Designing a nanobody against the toxin HigB-2

Our target is the bacterial toxin HigB-2: MIVFRVFIELPSFLKSWTKIGLSEEDLWELEDFLAENPESGDTVAGTGGLRKIRWAAKGRGKRGGARVCYVDFVRREKLYSIAAYSKNEKSDISPEEKAQIKKLIDQLK

Our starting nanobody, numbered sequentially along the chain, is: QVQLQESGGGLVQAGGSLRLSCAASGSKRVFLNMGWYRQAPGKQRELVAHSYRSGRAAYADSVKGRFTISRDNAKNTVYLQMNSLKPEDTAVYYCNAIEPGGGFFVDEYWGQGTQVTVSS

Backbone model:
């Protein structure tokens, strides 16, 4: 089922997105993908709803890969882009970040 | 504190037009994510239109081509021009503003709502 969504990017996500070298057009491509495939990311235990997905921007070759953390609130018609990082930067979110993200997700529910 | 004030609602005949306004006050920041939701009796609140930080607009399928969102960042105000109104558009319309903060924080604000009633 395709449900319309507003995409909200946190400052942490946008800072990392730019640092990885991805553009606004790349972001729109990610958003189009998530609009059609909101459950494609794996759930992250202990967060109350965070999902993580490996994503590659078209036209960026092998260097266009990113790990994207997001949460989707279907009934609120909002999808929040929480964090992004390159596969070379780190392999997972820290326990401290998970706790902060859980607090945010609980606030937004 | 931050307040969102809607105006422009009222009673209108089908095929008519209304223009809603939502002014944000009490914030030193310009809200970059502002939009409109609506709730009809017995239904869940649903998205109508949203203005992204980029200036891009998004619309629910049910209003595309009839409604236009715009905003004036200098006034911290968002507008919804509603044309070709249908009885199905009857609802309370709510202004929404979202300001993601530093770290993993998001501030979300809602107005009190303005009634739009479209008679057949």
């Amino acid at each position: 089922m395709i449900v319309f969504r507003v995409f909200i990017e946190l400052p942490s996500f946008l800072k990392s997105w730019t640092k990885i070298g991805l553009s606004e057009e790349d972001l729109w491509e990610l958003e189009d993908f998530l609009a059609e495939n909101p459950e494609s990311g794996d759930t992250v235990a202990g967060t109350g709803g965070l999902r993580k997905i490996r994503w590659a921007a078209k036209g960026r070759g092998k260097r266009g890969g990113a790990r994207v953390c997001y949460v989707d609130f279907v009934r609120r018609e909002k999808l929040y882009s929480i964090a992004a990082y390159s596969k070379n930067e780190k392999s997972d979110i820290s326990p401290e970040e998970k706790a902060q993200i859980k607090k945010l997700i609980d606030q937004l529910k | 504190q931050v307040q969102l004030q809607e105006s422009g609602g009222g009673l209108v005949q089908a095929g008519g037009s209304l223009r809603l306004s939502c002014a944000a006050s009490g914030s030193k920041r310009v809200f970059l994510n502002m939009g409109w939701y609506r709730q009809a009796p017995g239904k869940q609140r649903e998205l109508v239109a949203h203005s992204y930080r980029s200036g891009r607009a998004a619309y629910a399928d049910s209003v595309k081509g009839r409604f236009t969102i715009s905003r004036d960042n200098a006034k911290n105000t968002v507008y919804l021009q509603m044309n070709s109104l249908k009885p199905e558009d009857t609802a309370v319309y709510y202004c929404n503003a979202i300001e993601p903060g530093g770290g993993f924080f998001v501030d979300e604000y809602w107005g009190q709502g303005t009634q739009v009633t479209v008679s057949s």

Every structure and binding outcome here comes from prediction, and none from measurement.

We begin with Y59F. In simulations of the complex, this candidate is predicted to bind about as favorably as the starting design, our reference. Tyr59, in the binder's CDR2, only grazes the target's Phe4, and phenylalanine does the same, so the hydroxyl seems to matter little. We keep the reference.

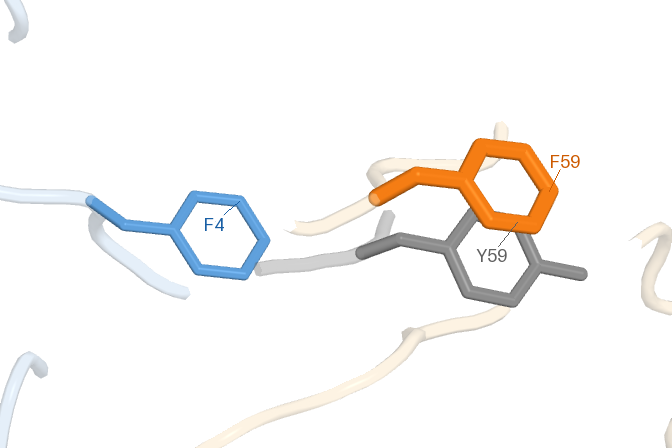
Y59F beside the target's Phe4, with the old side chain in gray, the new one in orange and target residues in blue. Here and below, any dashes link polar atoms that lie close in one sampled model; a bond that most other predictions lack is treated as absent in the text.

Next comes H50A+R53Q+E108P. Modeling suggests that the binder loses much of its affinity, and no reliable pose emerges. In the reference, CDR2's His50 rests on the target's Val6, Arg53 pairs with Glu9 and touches Leu14, and CDR3's Glu108 forms salt bridges with Arg76 and Lys78. The replacements cannot supply those charges, but we cannot apportion the blame.

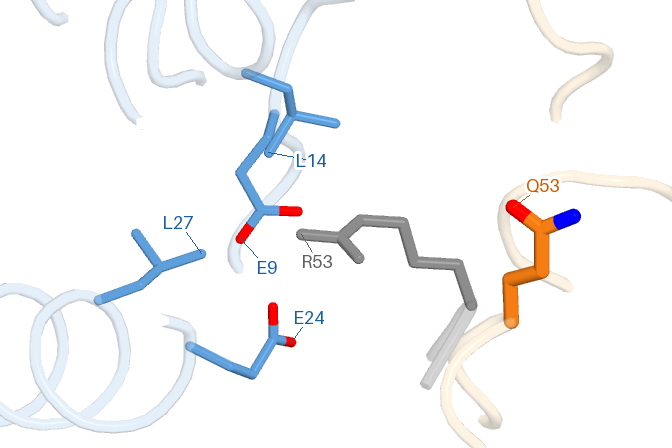
R53Q, laid onto the earlier pose, with the target's Glu9, Leu14, Glu24 and Leu27.

If R56V is introduced, binding is predicted to weaken. The binder's Arg56 reaches from CDR2 to lie against the target's Trp28 and pair with Glu31. Valine is probably too short for that reach, though the candidate has no trustworthy pose to inspect.

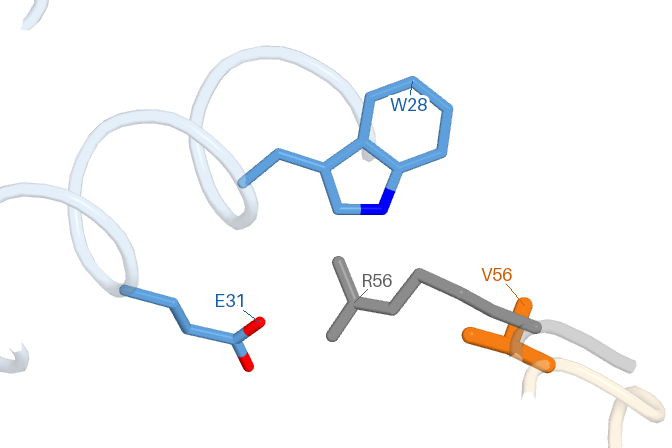
R56V with the target's Trp28 and Glu31.

If the binder takes on Y52F+R56H+E108Q, its predicted engagement is severely impaired, again without a dependable pose. CDR2's Tyr52 had covered the target's Val6 and Phe7 and hydrogen bonded to the Phe7 backbone. Losing its hydroxyl, the reach of Arg56 or the charge of Glu108 could each contribute.

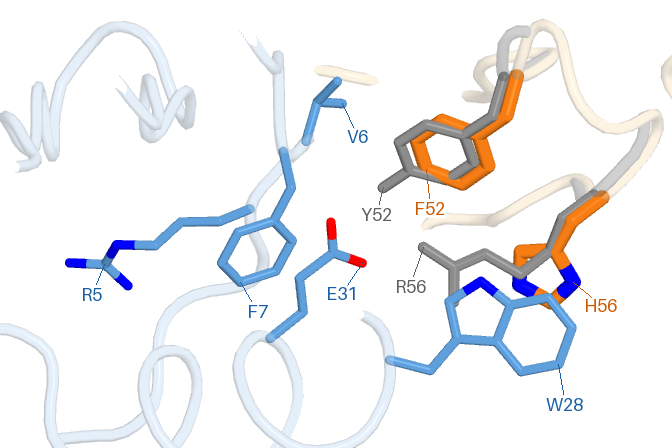
Y52F+R56H, laid onto the earlier pose, with the target's Arg5, Val6, Phe7, Trp28 and Glu31.

Now N33Y, which is predicted to bind more favorably than the reference. Asn33, in CDR1, touched only the target's Ile8, whereas tyrosine spans Val6, Ile8 and Lys78. A broad ring plausibly covers these exposed strands better than a small amide. Neighboring contacts shift, with the binder's His50 gaining the target's Phe4 and Tyr52 leaving Val6. This becomes the reference.

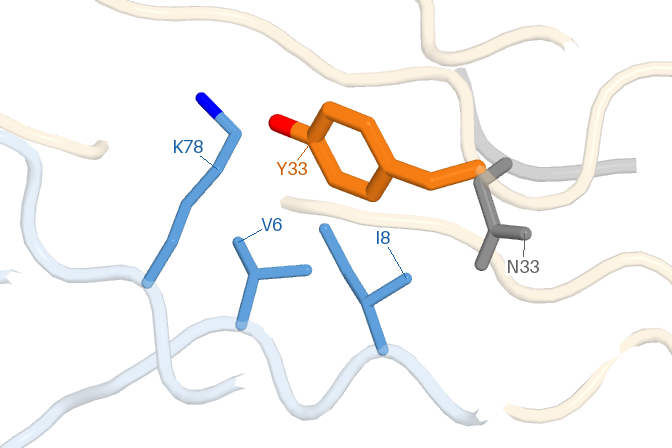
N33Y with the target's Val6, Ile8 and Lys78.

With V106I, modeling suggests a large loss of affinity. CDR3's Val106 touches the target's Leu108 and hydrogen bonds through its backbone to Gln107. Isoleucine keeps these and adds Tyr80 and Leu104, so the contacts do not explain the loss. Touching more of the target need not mean fitting better.

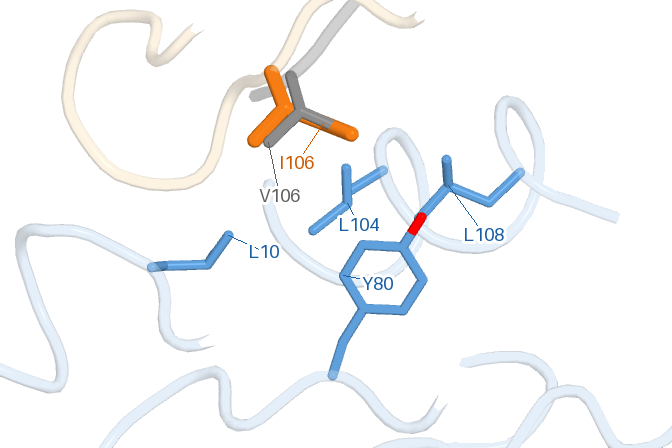
V106I with the target's Leu10, Tyr80, Leu104 and Leu108.

If we introduce Y33H+Y52F, binding is expected to weaken. Histidine keeps the target's Ile8 but loses Val6 and Lys78, while phenylalanine touches Val6 and Phe7 but cannot hydrogen bond to the backbone. New salt bridges, from the binder's Arg53 to Glu24 and Arg56 to Asp32, apparently do not compensate.

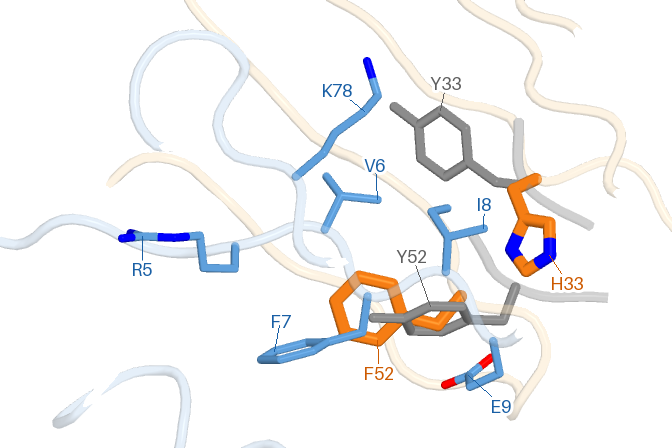
Y33H+Y52F with the target's Arg5 through Glu9 and Lys78.

With L32Y+R56F, modeled engagement is badly impaired, and the pose is uncertain. CDR1's Leu32 had nestled against the target's Ile8 and Pro11. Tyrosine may crowd that spot, or a rigid phenylalanine may poorly replace the flexible Arg56 at Trp28.

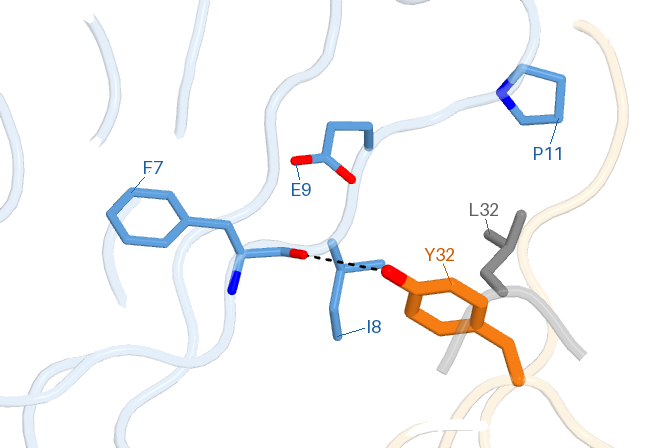
L32Y with the target's Phe7, Ile8, Glu9 and Pro11.

The Y33T candidate is computed to bind far less favorably than the reference. Threonine retains the target's Val6 but gives up Ile8 and Lys78. Because this change comes alone, it is good evidence that a short, branched side chain cannot do the tyrosine's job.

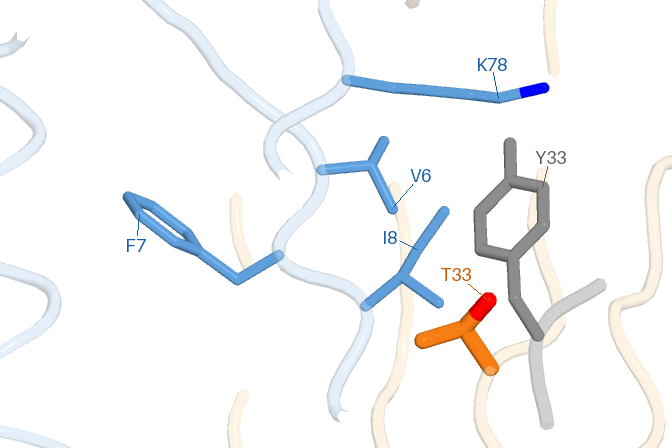
Y33T with the target's Val6, Phe7, Ile8 and Lys78.

Upon Y33R+H50S+R56W, modeling suggests that affinity falls sharply, with no convincing pose. Arginine would bring positive charge near the target's Lys78, serine removes the ring lying on Phe4 and Val6, and tryptophan cannot pair with Glu31. Any of these might contribute.

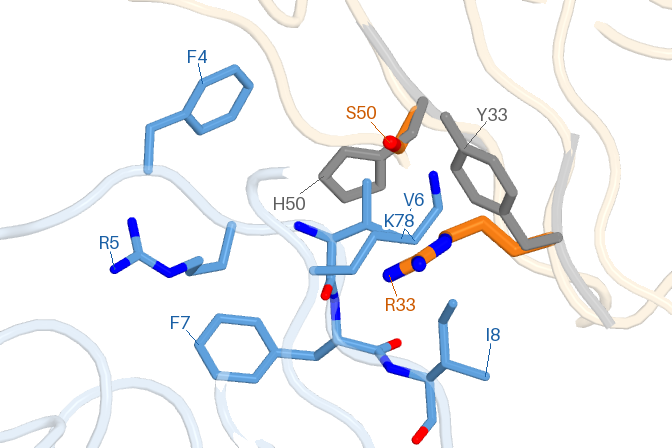
Y33R+H50S, laid onto the earlier pose, with the target's Phe4 through Ile8 and Lys78.

If G101Y+F104M is introduced into CDR3, binding is predicted to improve greatly. Gly101 had no lasting contact, and tyrosine only brushes the target's Pro11. Methionine keeps phenylalanine's contacts with Leu10, Ile82 and Ile101, trading Glu97 and Gln100 for Ser12. The binder's Gly103 now forms a backbone-to-backbone hydrogen bond with Ser12, and His50 bonds to the target's Arg5 backbone, although Tyr33 leaves Lys78. A flexible methionine may let the loop settle, but neither change is tested alone. We carry both forward in the new reference.

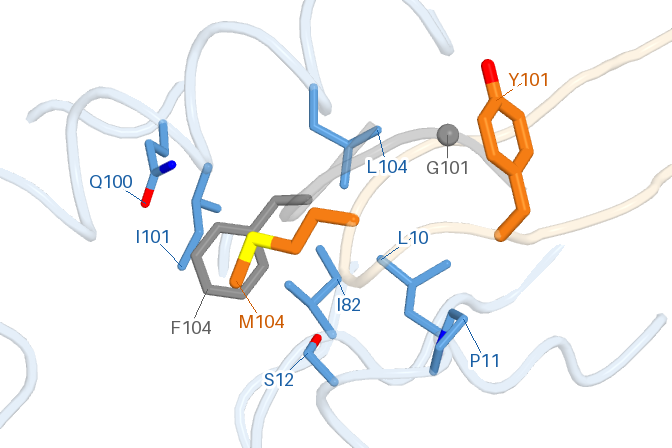
G101Y+F104M with the target's Leu10, Pro11, Ser12, Ile82, Gln100, Ile101 and Leu104.

If the binder takes on Y33L+G103A, its engagement is predicted to suffer greatly. Leucine touches the target's Val6, as tyrosine does here, and adds Ile8. But position 103 loses its backbone-to-backbone bond with Ser12, the binder's Met104 slips off Leu10 and Ser12, and His50 loses its bond to Arg5. The previous gains seem partly undone.

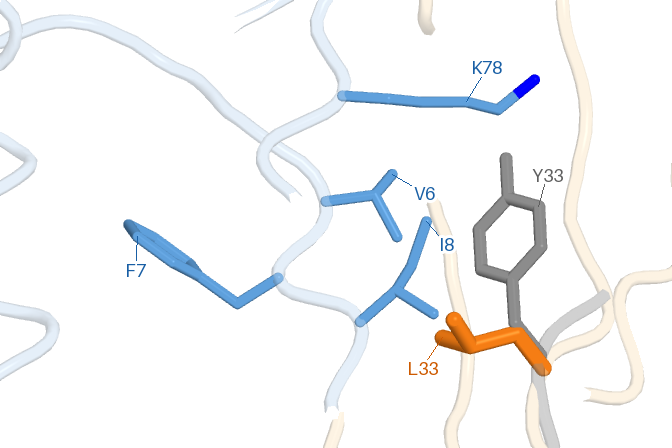
Y33L with the target's Val6, Phe7, Ile8 and Lys78.

In simulations, Y52S+P100V+G103E is predicted to bind more favorably than the reference. Serine abandons the target's Phe7, CDR3's Val100 takes over proline's place on Leu10 and Pro11, and Glu103 preserves the backbone bonds to Ser12. The binder's Tyr33 leaves Val6, while Arg53 gains salt bridges with Glu9 and Glu24 and contact with Leu14. That better-seated arginine may explain the gain, though we cannot say which change produces it. This becomes the reference.

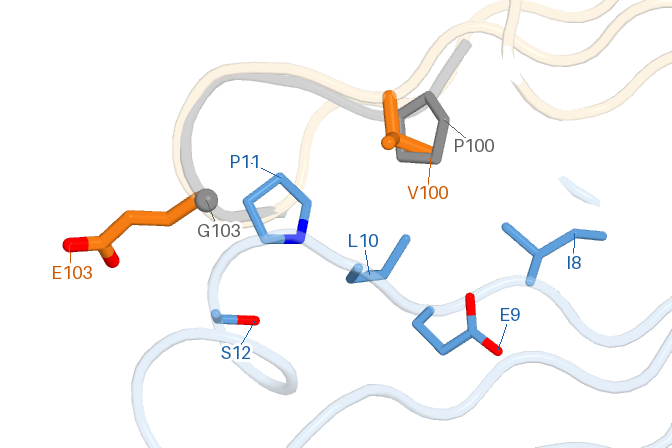
P100V+G103E with the target's Ile8 through Ser12.

For G102D+E103M, modeling suggests a loss of affinity. Aspartate, like the glycine before it, only skims the target's Pro11. Met103 leans on Ser12 but loses the backbone-to-backbone bond, and the binder's Met104 lets go of Leu10, Ser12 and Gln100. The tip of CDR3 appears less well seated.

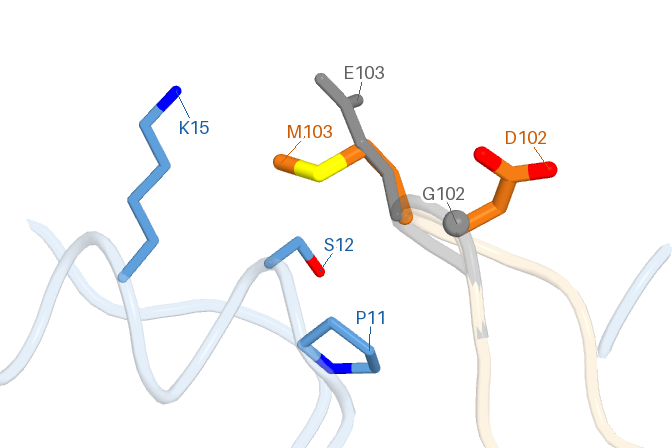
G102D+E103M with the target's Pro11, Ser12 and Lys15.

If H50D+E103L+E108W is introduced, predicted binding weakens drastically, and no pose is credible. The binder's His50 had covered the target's Phe4, Arg5 and Val6, a largely hydrophobic surface that seems ill suited to aspartate. Tryptophan forfeits the salt bridges to Arg76 and Lys78, and leucine may disturb the loop at Ser12.

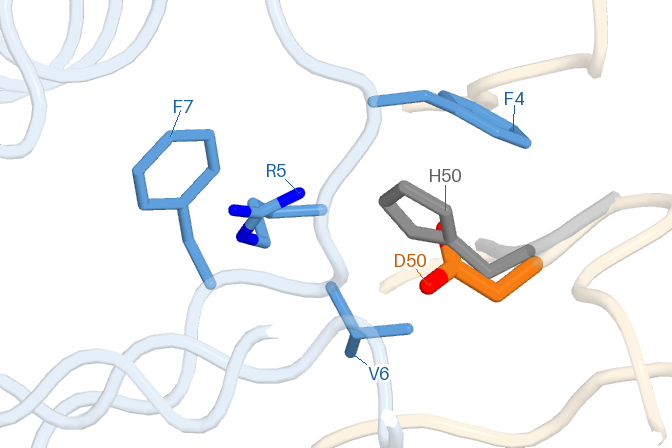
H50D, laid onto the earlier pose, with the target's Phe4 through Phe7.

If the binder takes on R56M, its engagement is expected to be preserved. In this reference, Arg56 lies on the target's Trp28 without a salt bridge, and methionine does likewise. Recalling valine in the starting design, we can infer that a long, flexible chain matters more here than charge. The reference stays.

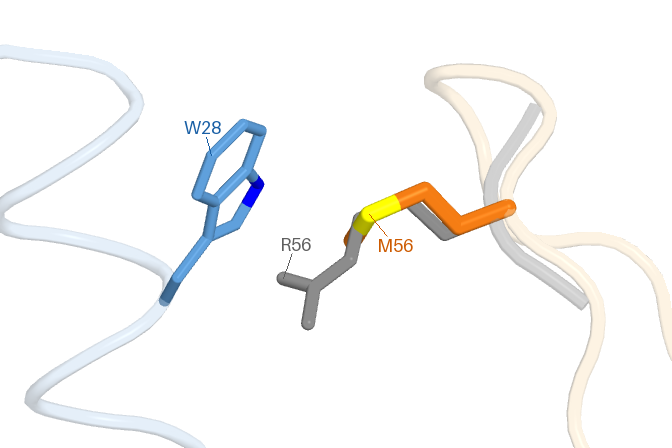
R56M with the target's Trp28.

In simulations, Y33L+N96T is predicted to bind far less favorably than the reference. The binder's Tyr33 by now rests on the target's Ile8 and hydrogen bonds to the side chain and backbone of Glu9, while leucine touches only Val6. In CDR3, threonine loses Asn96's hydrogen bond to Lys78, and the binder's Arg53 also parts from Glu9. These polar losses plausibly add up.

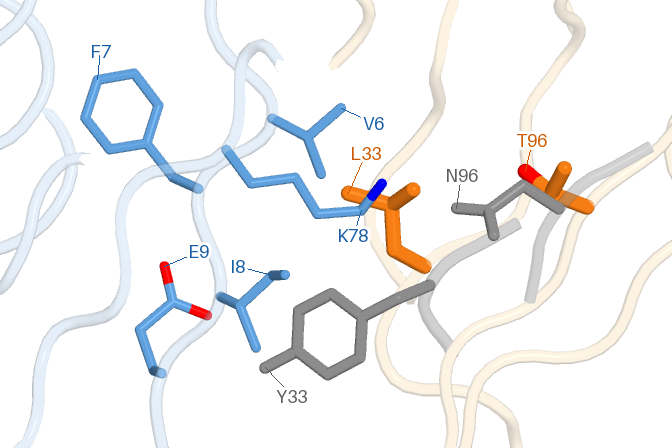
Y33L+N96T with the target's Val6 through Glu9 and Lys78.

Upon R53N+M104N, modeling suggests that the binder loses affinity. Asn53 no longer reaches the target's Glu9, Glu24 or Leu14. Asn104 keeps Leu10 and hydrogen bonds to Ser12, but leaves Ile82, Gln100 and Ile101, while the binder's Glu103 loses its bonds to Ser12. Short amides seem poor substitutes for a long cation and a hydrophobic anchor.

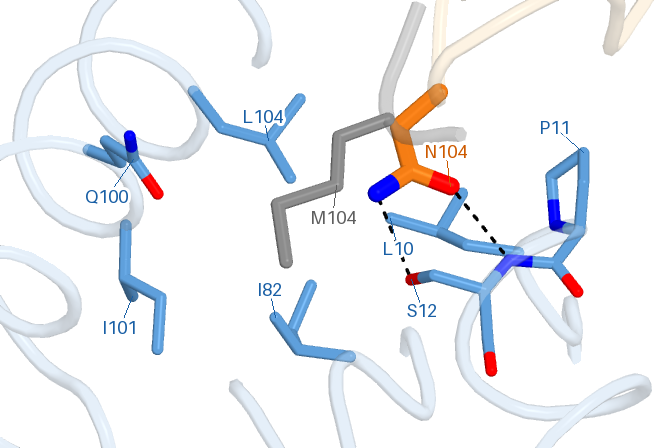
M104N with the target's Leu10, Pro11, Ser12, Ile82, Gln100, Ile101 and Leu104.

If we introduce Y33M+S54R, binding is predicted to weaken. Methionine touches the target's Val6 in place of Ile8 and Glu9. In CDR2, Ser54 had hardly met Glu24 or Trp28, and arginine there pairs with Glu24. However, the binder's Arg53 loses Glu9, Leu14 and Glu24, so the new salt bridge looks like an exchange rather than an addition.

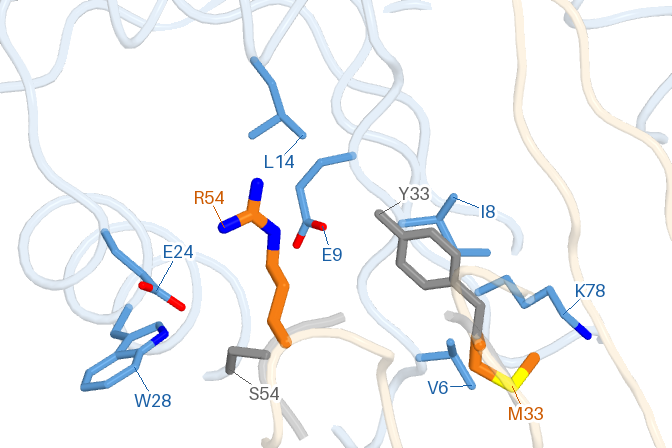
Y33M+S54R with the target's Val6, Ile8, Glu9, Leu14, Glu24, Trp28 and Lys78.

The best design therefore carries N33Y+Y52S+P100V+G101Y+G103E+F104M. It has a confidently modeled interface and is predicted to bind far better than the starting nanobody.

Its sequence is: QVQLQESGGGLVQAGGSLRLSCAASGSKRVFLYMGWYRQAPGKQRELVAHSSRSGRAAYADSVKGRFTISRDNAKNTVYLQMNSLKPEDTAVYYCNAIEVYGEMFVDEYWGQGTQVTVSS

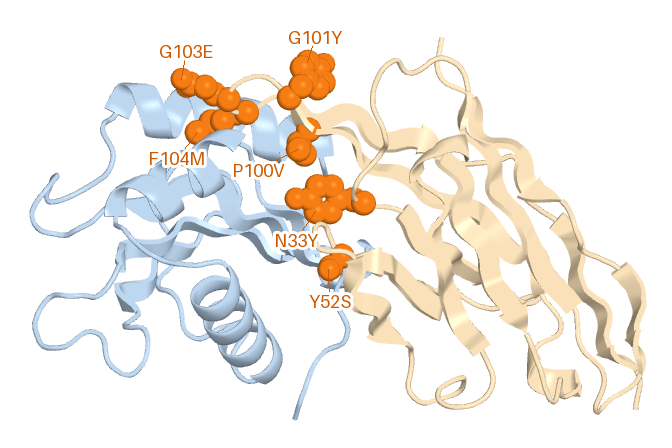
The final complex, with the target in pale blue, the binder in pale orange and side chains that differ from the start as orange spheres.

So what does HigB-2 want from a binder? Along the target's stretch from Phe4 to Glu9, the predictions favor rings that can also hydrogen bond, namely the binder's Tyr33 and His50, supported by framework Leu47. In CDR3 they favor hydrophobic side chains, with Val100 on the target's Leu10 and Pro11, Met104 against Leu10, Ile82 and Ile101, and Val106 against Tyr80, Leu104 and Leu108. The backbone at position 103 should stay paired with the target's Ser12.

Around that core, the favored designs match charge. The binder's Arg53 meets the target's Glu9 and Glu24, and Glu108 meets Arg76 and Lys78, with Asn96 and framework Tyr37 also bonding to Lys78. Position 56 appears to need a long, flexible chain on the target's Trp28.

The predictions argue against replacing the binder's Tyr33, putting valine at 56 or enlarging Val106 to isoleucine. Less certainly, because those changes come in groups, they argue against replacing His50, removing the charges at 53 and 108, or making 104 polar.